Q: The target is a methyltransferase family protein from Eggerthellaceae, possibly a single domain of it: MDVMGKPDTVLDLACGSLRFERFLPDAIAYAVDACDPLVEEAGGAGPNVRFQKLDIIRILLDGGDLTEAIEAPMCDAAVCFGFMHHVPGFDRRVAVLKALVDCVRPGGHVCVSFWQFMNNGKLAEKARCTTEAACAEIGLDQDVLEENDYLIGWQNAVGAYRYCHHFTNGEVEQLAQAVSDGACAVEFFNADGRTGDMNRYCVLRRL

The starting nanobody, numbered sequentially, is: EVQLVESGGGLVQAGGSLRLSCVASGIDLDVGFTAWYRQPPGNERDWVATIILDLTGYADSVKGRFTVSRDNAKNTLYLQMNSLEPEDTATYYCWDGKRKIWGQGTLVTVSS

Modelled complex:
Amino acid sequence: MDVMGKPDTVLDLACGSLRFERFLPDAIAYAVDACDPLVEEAGGAGPNVRFQKLDIIRILLDGGDLTEAIEAPMCDAAVCFGFMHHVPGFDRRVAVLKALVDCVRPGGHVCVSFWQFMNNGKLAEKARCTTEAACAEIGLDQDVLEENDYLIGWQNAVGAYRYCHHFTNGEVEQLAQAVSDGACAVEFFNADGRTGDMNRYCVLRRL
Amino acid sequence: EVQLVESGGGLVQAGGSLRLSCVASGIDLDVGFTAWYRQPPGNERDWVATIILDLTGYADSVKGRFTVSRDNAKNTLYLQMNSLEPEDTATYYCWDGKRKIWGQGTLVTVSS
């Protein structure tokens, strides 16, 4: 069941095409994303959506303060779906979680998804093959990739790869523990995909 | 309006250096994947260097001589080319993986 209830205000970090907002039409949503196609595909933000263009990955790579960059009031809830696998390194993933926690009121909830693409046999085979090809094709030293880091290839472009990190249940628990001084984990569950195990979800409650 | 513009090409003697720039306008450069390619005269476009987040990779022919970098504040991709050889003569293009667009190219000619 949805432990978040029905919030009046929500932060949607890395909101994409505003898919989450469709489930909360009565809430004021503070939506954050780097993507220019978001505005064109959605036909602009609706009356209950306040959009901020923010390149979260650029801020993290530059060592910036993500909490300071987010222009939202303290919301009742925050979500971050389909994003964490693009964030390189444990410390940066913790920084995203801390920013989400900081953006909700005490007692508010944060829900984050963690992609588990290696649980699908076809996706796993593809990820292993394209990472091996990347190391061979673009001279990438395998030592720069952390455990569970993969490069997923693009169609029709030699040397075109996208960074993706596979999350284990253990890592998701470690991430939750890393923010435990500010929030407690209240639920973990698996969902999505044909077998229901393409994502691990973590629900935090700000202390 | 949305475009990539390369610059910094020119004529250089073998052993010399050049730094190419690729400035994005109308979009932010994709930190997830940007790359340099080159097209030698009369040949197909070849991959040169890629930057993915903090990770870099290079074609064998340029490894150790070329360095790719990105300056997010200037929205610019760079290619530092050292120890240039006549075989490096080509039109150099940048590629943005998010928008899947090419720049217009900048010509590098390396004389012997």
């Amino acid at each position: 069941m949805d432990v978040m209830g029905k919030p009046d205000t929500v932060l949607d970090l890395a909101c994409g095409s505003l898919r989450f907002e469709r489930f909360l039409p009565d809430a004021i949503a503070y939506a954050v994303d780097a993507c220019d196609p978001l505005v064109e595909e959605a036909g602009g933000a609706g009356p209950n959506v306040r959009f901020q263009k923010l390149d979260i990955i650029r801020i993290l790579l530059d060592g910036g303060d993500l909490t300071e960059a987010i222009e939202a009031p303290m919301c009742d809830a925050a979500v971050c779906f389909g994003f964490m696998h693009h964030v390189p390194g444990f410390d940066r993933r913790v920084a995203v979680l801390k920013a989400l926690v900081d953006c909700v009121r005490p007692g508010g909830h944060v829900c984050v998804s963690f992609w588990q693409f290696m649980n699908n046999g076809k996706l796993a085979e593809k990820a292993r093959c394209t990472t091996e090809a990347a190391c061979a094709e673009i001279g990438l030293d395998q030592d720069v990739l952390e455990e569970n880091d993969y490069l997923i290839g693009w169609q029709n472009a030699v040397g075109a790869y996208r960074y993706c990190h596979h999350f284990t249940n253990g890592e998701v628990e470690q991430l939750a523990q890393a923010v435990s001084d500010g929030a407690c984990a209240v639920e973990f569950f698996n969902a999505d995909g044909r077998t229901g195990d393409m994502n691990r979800y973590c629900v935090l409650r700000r202390l | 309006e949305v475009q990539l513009v390369e610059s910094g090409g020119g004529l250089v003697q073998a052993g010399g250096s050049l730094r190419l720039s690729c400035v994005a306008s109308g979009i932010d450069l994709d930190v997830g994947f940007t790359a340099w390619y080159r097209q030698p005269p009369g040949n197909e476009r070849d991959w040169v260097a890629t930057i993915i987040l903090d990770l870099t990779g290079y074609a064998d022919s340029v490894k150790g001589r070329f360095t790719v970098s990105r300056d997010n504040a200037k929205n610019t991709l760079y290619l530092q080319m050292n120890s240039l050889e006549p075989e490096d003569t080509a039109t150099y293009y940048c590629w943005d993986g998010k928008r899947k667009i090419w720049g217009q190219g900048t010509l590098v000619t390396v004389s012997s």

A: All structures and binding effects here are predictions, and none of these binders has been made or assayed.

Q: What does Asp30→Ser do in CDR1?

A: It is predicted to impair binding. Asp30 forms a salt bridge with target Arg162, whereas serine hydrogen-bonds to target Asp55 in a shifted pose, apparently a poor trade. The starting design remains the incumbent.

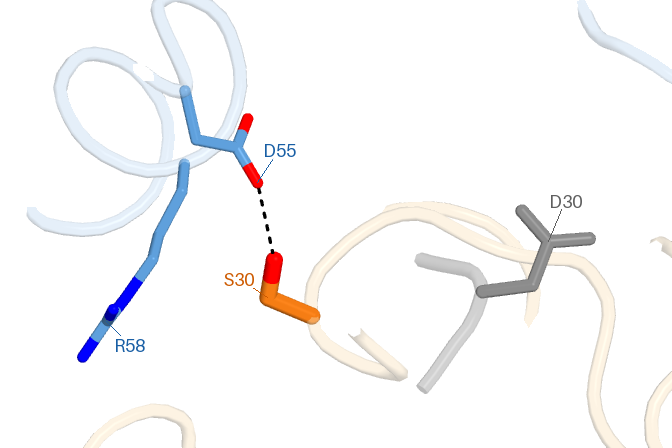
Asp30→Ser near target Asp55 and Arg58, with the old binder overlaid on the new pose (old side chain gray, new orange, target residues blue). In every panel, a dashed line is a polar contact in that particular model; the description keeps to bonds found in a majority of the models.

Q: And Asp54→Thr in CDR2?

A: Predicted binding is essentially unchanged, so the incumbent stays. Threonine gives up a salt bridge to target Arg92 and only grazes that residue and Leu61, suggesting that the bridge is dispensable.

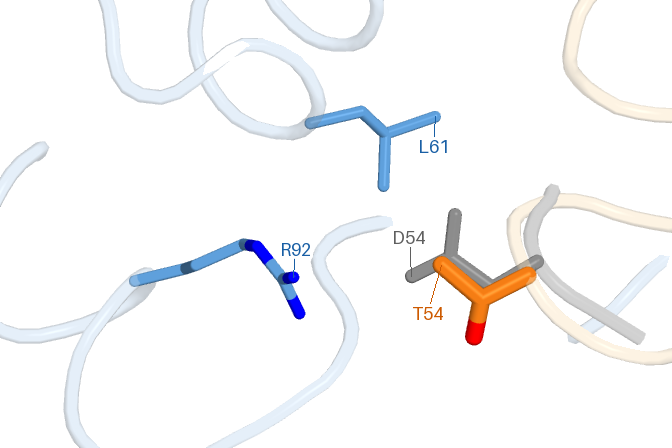
Asp54→Thr beside target Leu61 and Arg92.

Q: How does Asp30→Gly + Phe33→Leu fare?

A: It comes out far behind in the prediction, with no reliable pose. These CDR1 replacements remove both the charge facing target Arg162 and the ring resting on target Gly159, Ala160 and Tyr161. Either loss could be responsible.

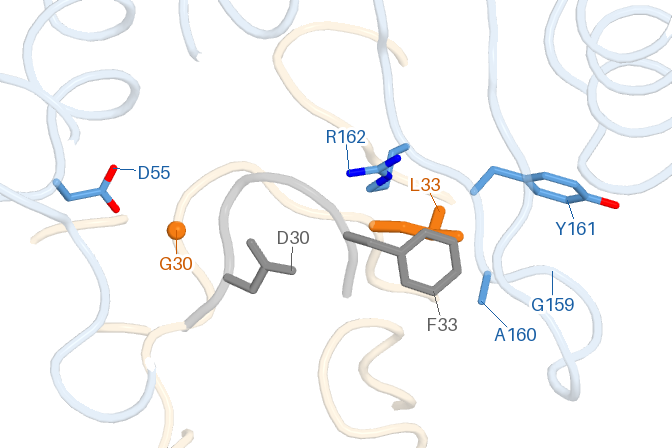
Asp30→Gly + Phe33→Leu with target Asp55 and Gly159 through Arg162.

Q: What about Asp30→Glu + Tyr58→Phe?

A: Predicted binding is greatly reduced, and the binder's placement becomes uncertain. Glutamate keeps the charge, and phenylalanine could in principle keep the backbone hydrogen bond from CDR2 to target Ile138, so the contacts offer no explanation.

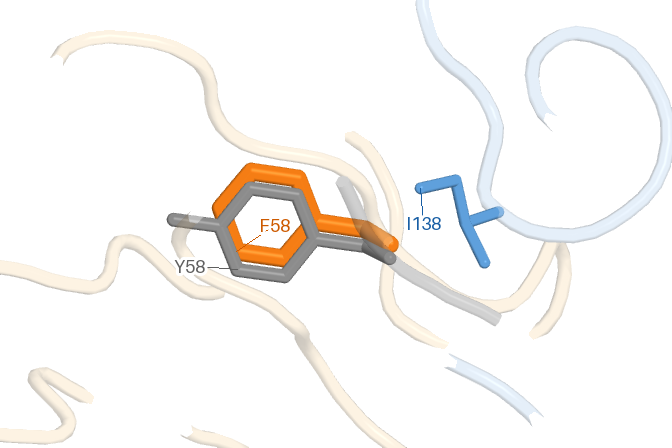
Tyr58→Phe beside target Ile138.

Q: What follows from Ile52→Trp in CDR2?

A: It is predicted to be very harmful. Isoleucine lightly brushes target Leu151 and Tyr163, while tryptophan yields no dependable pose. Its large ring system may not fit.

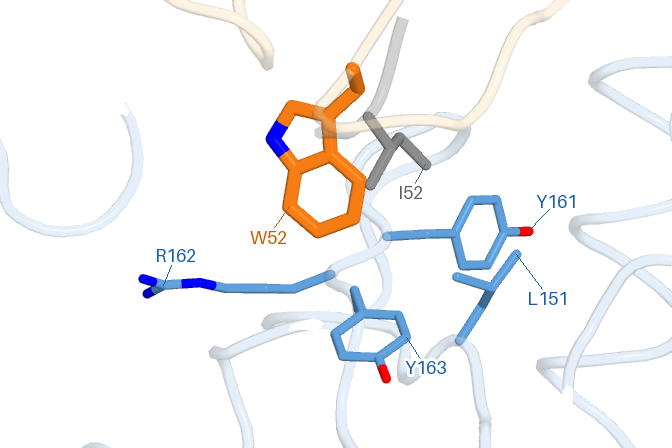
Ile52→Trp among target Leu151, Tyr161, Arg162 and Tyr163.

Q: And Lys100→Gln in CDR3?

A: This is predicted to improve binding and becomes the incumbent. Lysine has no persistent partner, but glutamine's neutral amide hydrogen-bonds to target Gln155, a plausible source of the gain. Binder Asp28 also settles against target Arg58.

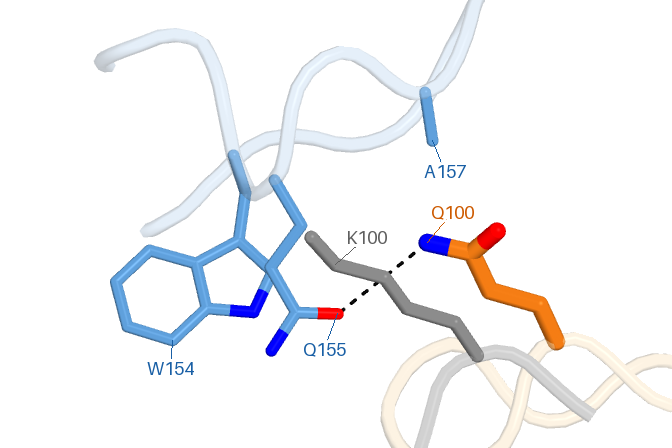
Lys100→Gln near target Trp154, Gln155 and Ala157.

Q: With Gln100 in place, what does Leu29→Ile + Lys98→Glu do?

A: It is predicted to destabilize the complex severely. In CDR1, position 29 loses its backbone hydrogen bond to target Arg58, although binder Asp28 gains a salt bridge there. In CDR3, Glu98 pairs with target Arg162, which Lys98 only skims, but binder Asp30 loses that partner. Neither replacement can be singled out.

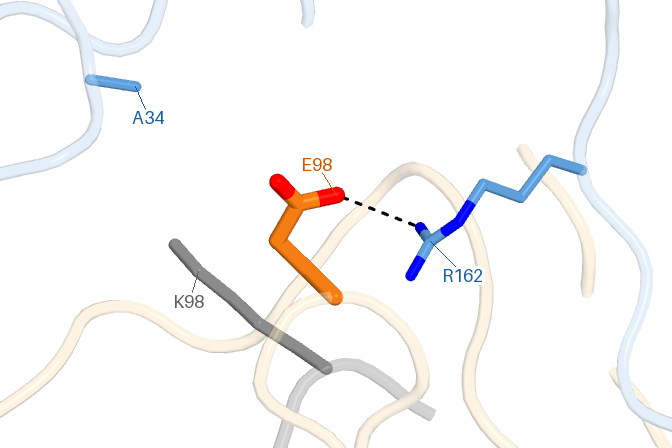
Lys98→Glu with target Ala34 and Arg162.

Q: How about Ile52→Arg?

A: Predicted binding is sharply reduced, with no trustworthy pose. Isoleucine sits loosely by target Ile138, Leu151 and Tyr163, a largely nonpolar patch that probably cannot accommodate a long, charged side chain.

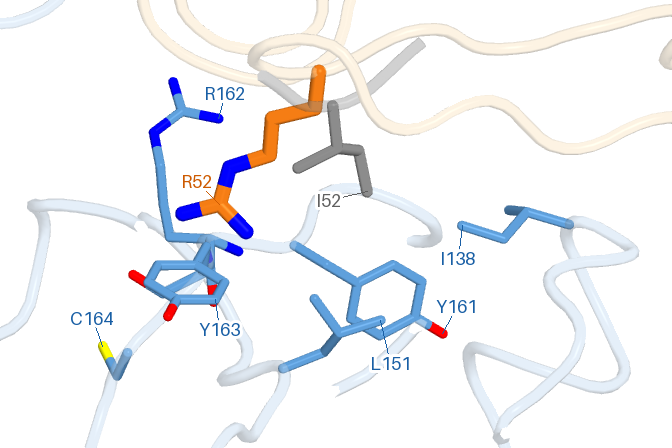
Ile52→Arg overlaid on the earlier pose, near target Ile138, Leu151 and Tyr161 through Cys164.

Q: What does Gly97→Ser bring to CDR3?

A: It is predicted to be harmless but no real gain, and is not kept. Serine turns a faint contact with target Arg162 into a hydrogen bond, which may merely replace one with water.

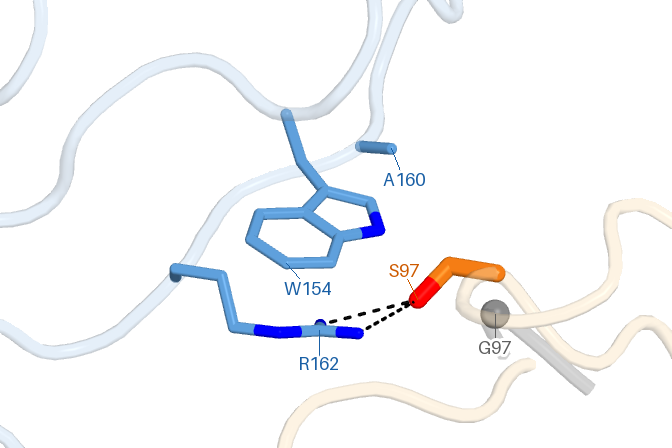
Gly97→Ser near target Trp154, Ala160 and Arg162.

Q: And Ile52→Leu?

A: It comes out about level in the prediction, leaving the incumbent in place. Leucine lies more snugly against target Leu151, and binder Phe33 reaches target Ile138. Matching isoleucine's size and hydrophobicity seems enough to be tolerated.

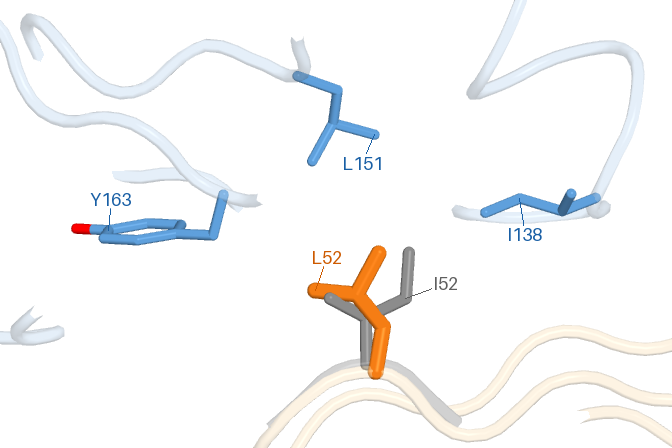
Ile52→Leu among target Ile138, Leu151 and Tyr163.

Q: What happens with Leu55→Ile in CDR2?

A: It is predicted to impair binding. Both side chains rest on target Leu140 and Val144, and binder Asp28 even gains a salt bridge to target Arg58. The contacts leave the loss unexplained, though branching nearer the backbone may fit less well.

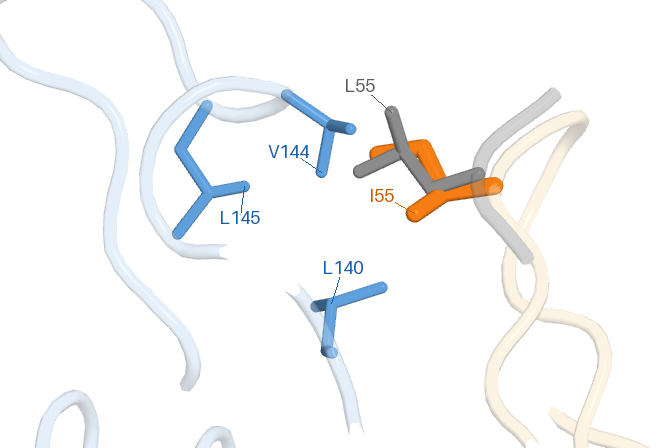
Leu55→Ile against target Leu140, Val144 and Leu145.

Q: What is the effect of Phe33→Glu?

A: Predicted binding is reduced. Glutamate hydrogen-bonds to the backbone of target Tyr161, but the binder moves, and its Asp28 and Leu29 let go of target Arg58. The aromatic ring on target residues 159 to 161 may help hold the original orientation.

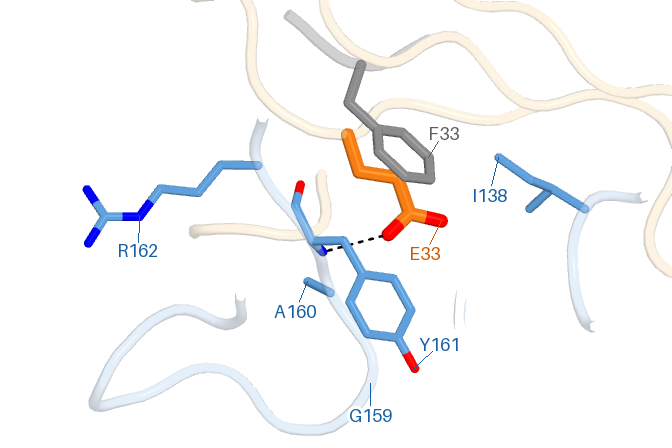
Phe33→Glu near target Ile138 and Gly159 through Arg162.

Q: And Leu29→Ala?

A: It is predicted to destabilize the complex greatly. The pose changes, breaking this residue's backbone bond to target Arg58 and the bridge from binder Asp30 to target Arg162. Alanine offers the same backbone, so leucine's side chain probably helps position CDR1.

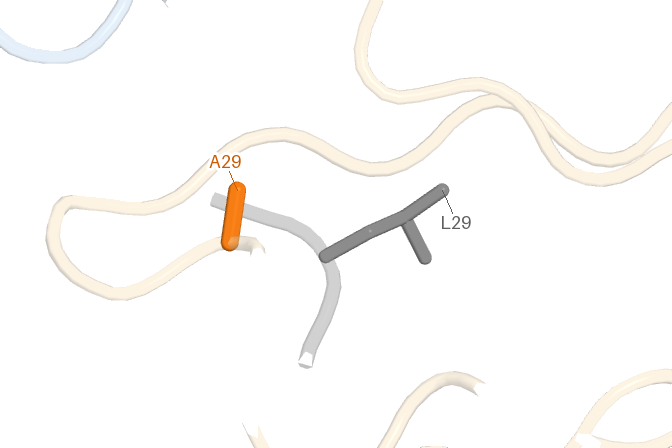
Leu29→Ala, with the old binder overlaid on the new pose and no target residue close enough to draw.

Q: How does Asp30→Glu + Gly97→Pro fare?

A: It comes out ahead in the prediction and becomes the incumbent, retaining Gln100. Position 30 exchanges its bridge to target Arg162 for packing against target Trp154, while proline rests on target Ala160 and may stiffen CDR3. Binder Phe33 and Lys98 also meet that tryptophan, and Gln100 bonds to the backbone of target Asn156. The credit cannot be divided between the replacements.

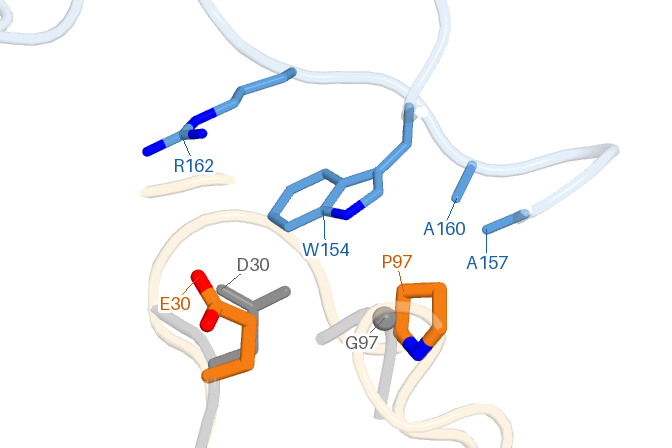
Asp30→Glu + Gly97→Pro with target Trp154, Ala157, Ala160 and Arg162.

Q: From there, what does Leu29→Asn + Ile52→Val do?

A: Predicted binding is greatly reduced. The binder reorients, with valine moving from target Leu151 onto residues 161 to 163. Position 29 loses target Arg58, and binder Glu30 leaves target Trp154. This resembles the other Leu29 variants, though valine may contribute.

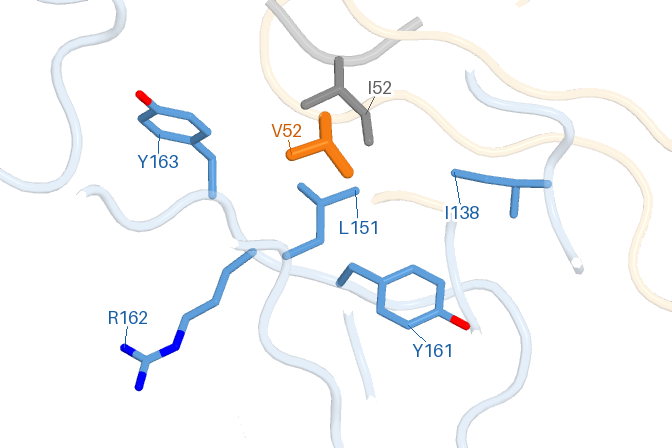
Ile52→Val among target Ile138, Leu151 and Tyr161 through Tyr163.

Q: What about Ile52→Trp on this incumbent?

A: It is again predicted to be very harmful. Isoleucine now nestles against target Leu151, and tryptophan leaves no credible pose, consistent with limited room.

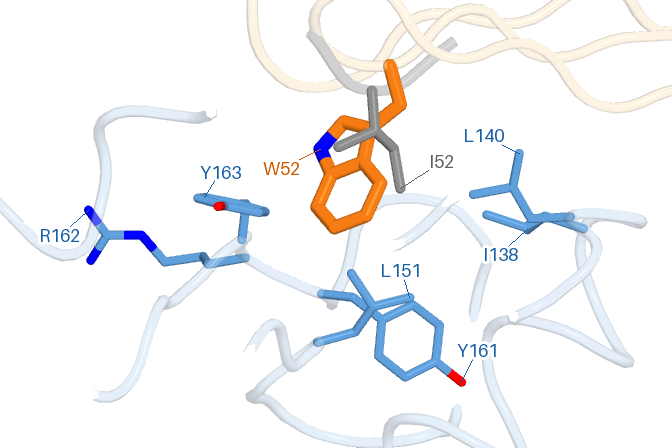
Ile52→Trp near target Ile138, Leu140, Leu151 and Tyr161 through Tyr163.

Q: And Leu53→Pro + Thr56→Asn in CDR2?

A: The pair is predicted to impair binding severely, and the pose is unresolved. Leu53 fits against target Leu61, Pro88 and Tyr163, while Thr56 hardly reaches target Leu140. Proline could remove packing and distort the loop, but its effect is not isolated.

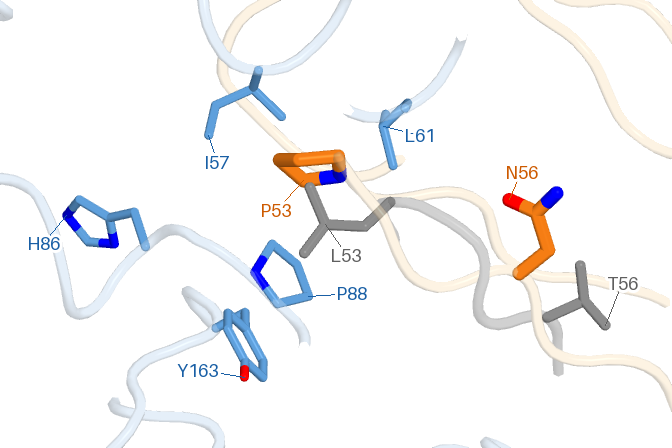
Leu53→Pro + Thr56→Asn near target Ile57, Leu61, His86, Pro88 and Tyr163.

Q: What does Arg99→Ser do in CDR3?

A: It comes out behind in the prediction. Neither residue has a lasting target contact, so the effect seems indirect. Binder Pro97 gains contact with target Trp154, but Lys98 loses it, and Gln100 loses its bond to target Asn156.

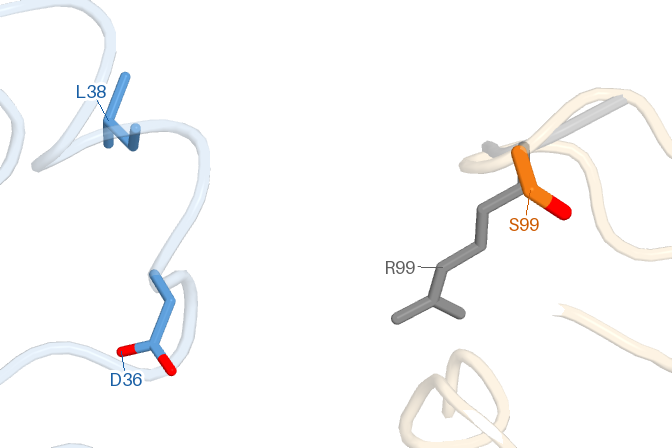
Arg99→Ser near target Asp36 and Leu38.

Q: Which design is best overall?

A: The one carrying Asp30→Glu + Gly97→Pro + Lys100→Gln. Its predicted binding is far better than the starting design's, and its interface is modelled with confidence.

Its sequence is: EVQLVESGGGLVQAGGSLRLSCVASGIDLEVGFTAWYRQPPGNERDWVATIILDLTGYADSVKGRFTVSRDNAKNTLYLQMNSLEPEDTATYYCWDPKRQIWGQGTLVTVSS

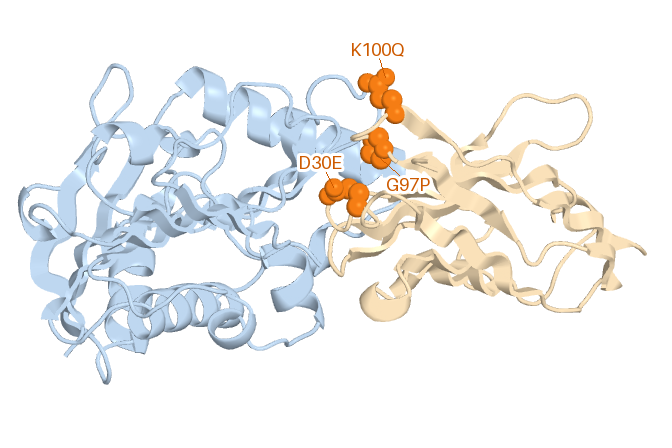
The final complex, with the target pale blue, the binder pale orange and the replaced side chains as orange spheres.

Q: What does this target want from a binder?

A: The predictions favor hydrophobic CDR2 side chains of moderate size: isoleucine or leucine at 52 against target Leu151, Leu53 against target Leu61, Pro88 and Tyr163, and Leu55 against target Leu140 and Val144.

In CDR1, they favor Leu29, whose backbone holds target Arg58 alongside framework Asn72 and Asn75, and an aromatic ring at 33. Binder Glu30, Phe33 and Lys98 gather around target Trp154, with Pro97 on target Ala160 and the amide of Gln100 bonding nearby. Arg99 appears to support this arrangement indirectly.

They disfavor bulk or positive charge at 52, replacing Leu29, glutamate at 33 and even isoleucine at 55. A new hydrogen bond or salt bridge is no guarantee of better predicted binding, especially when the pose shifts or established contacts are lost.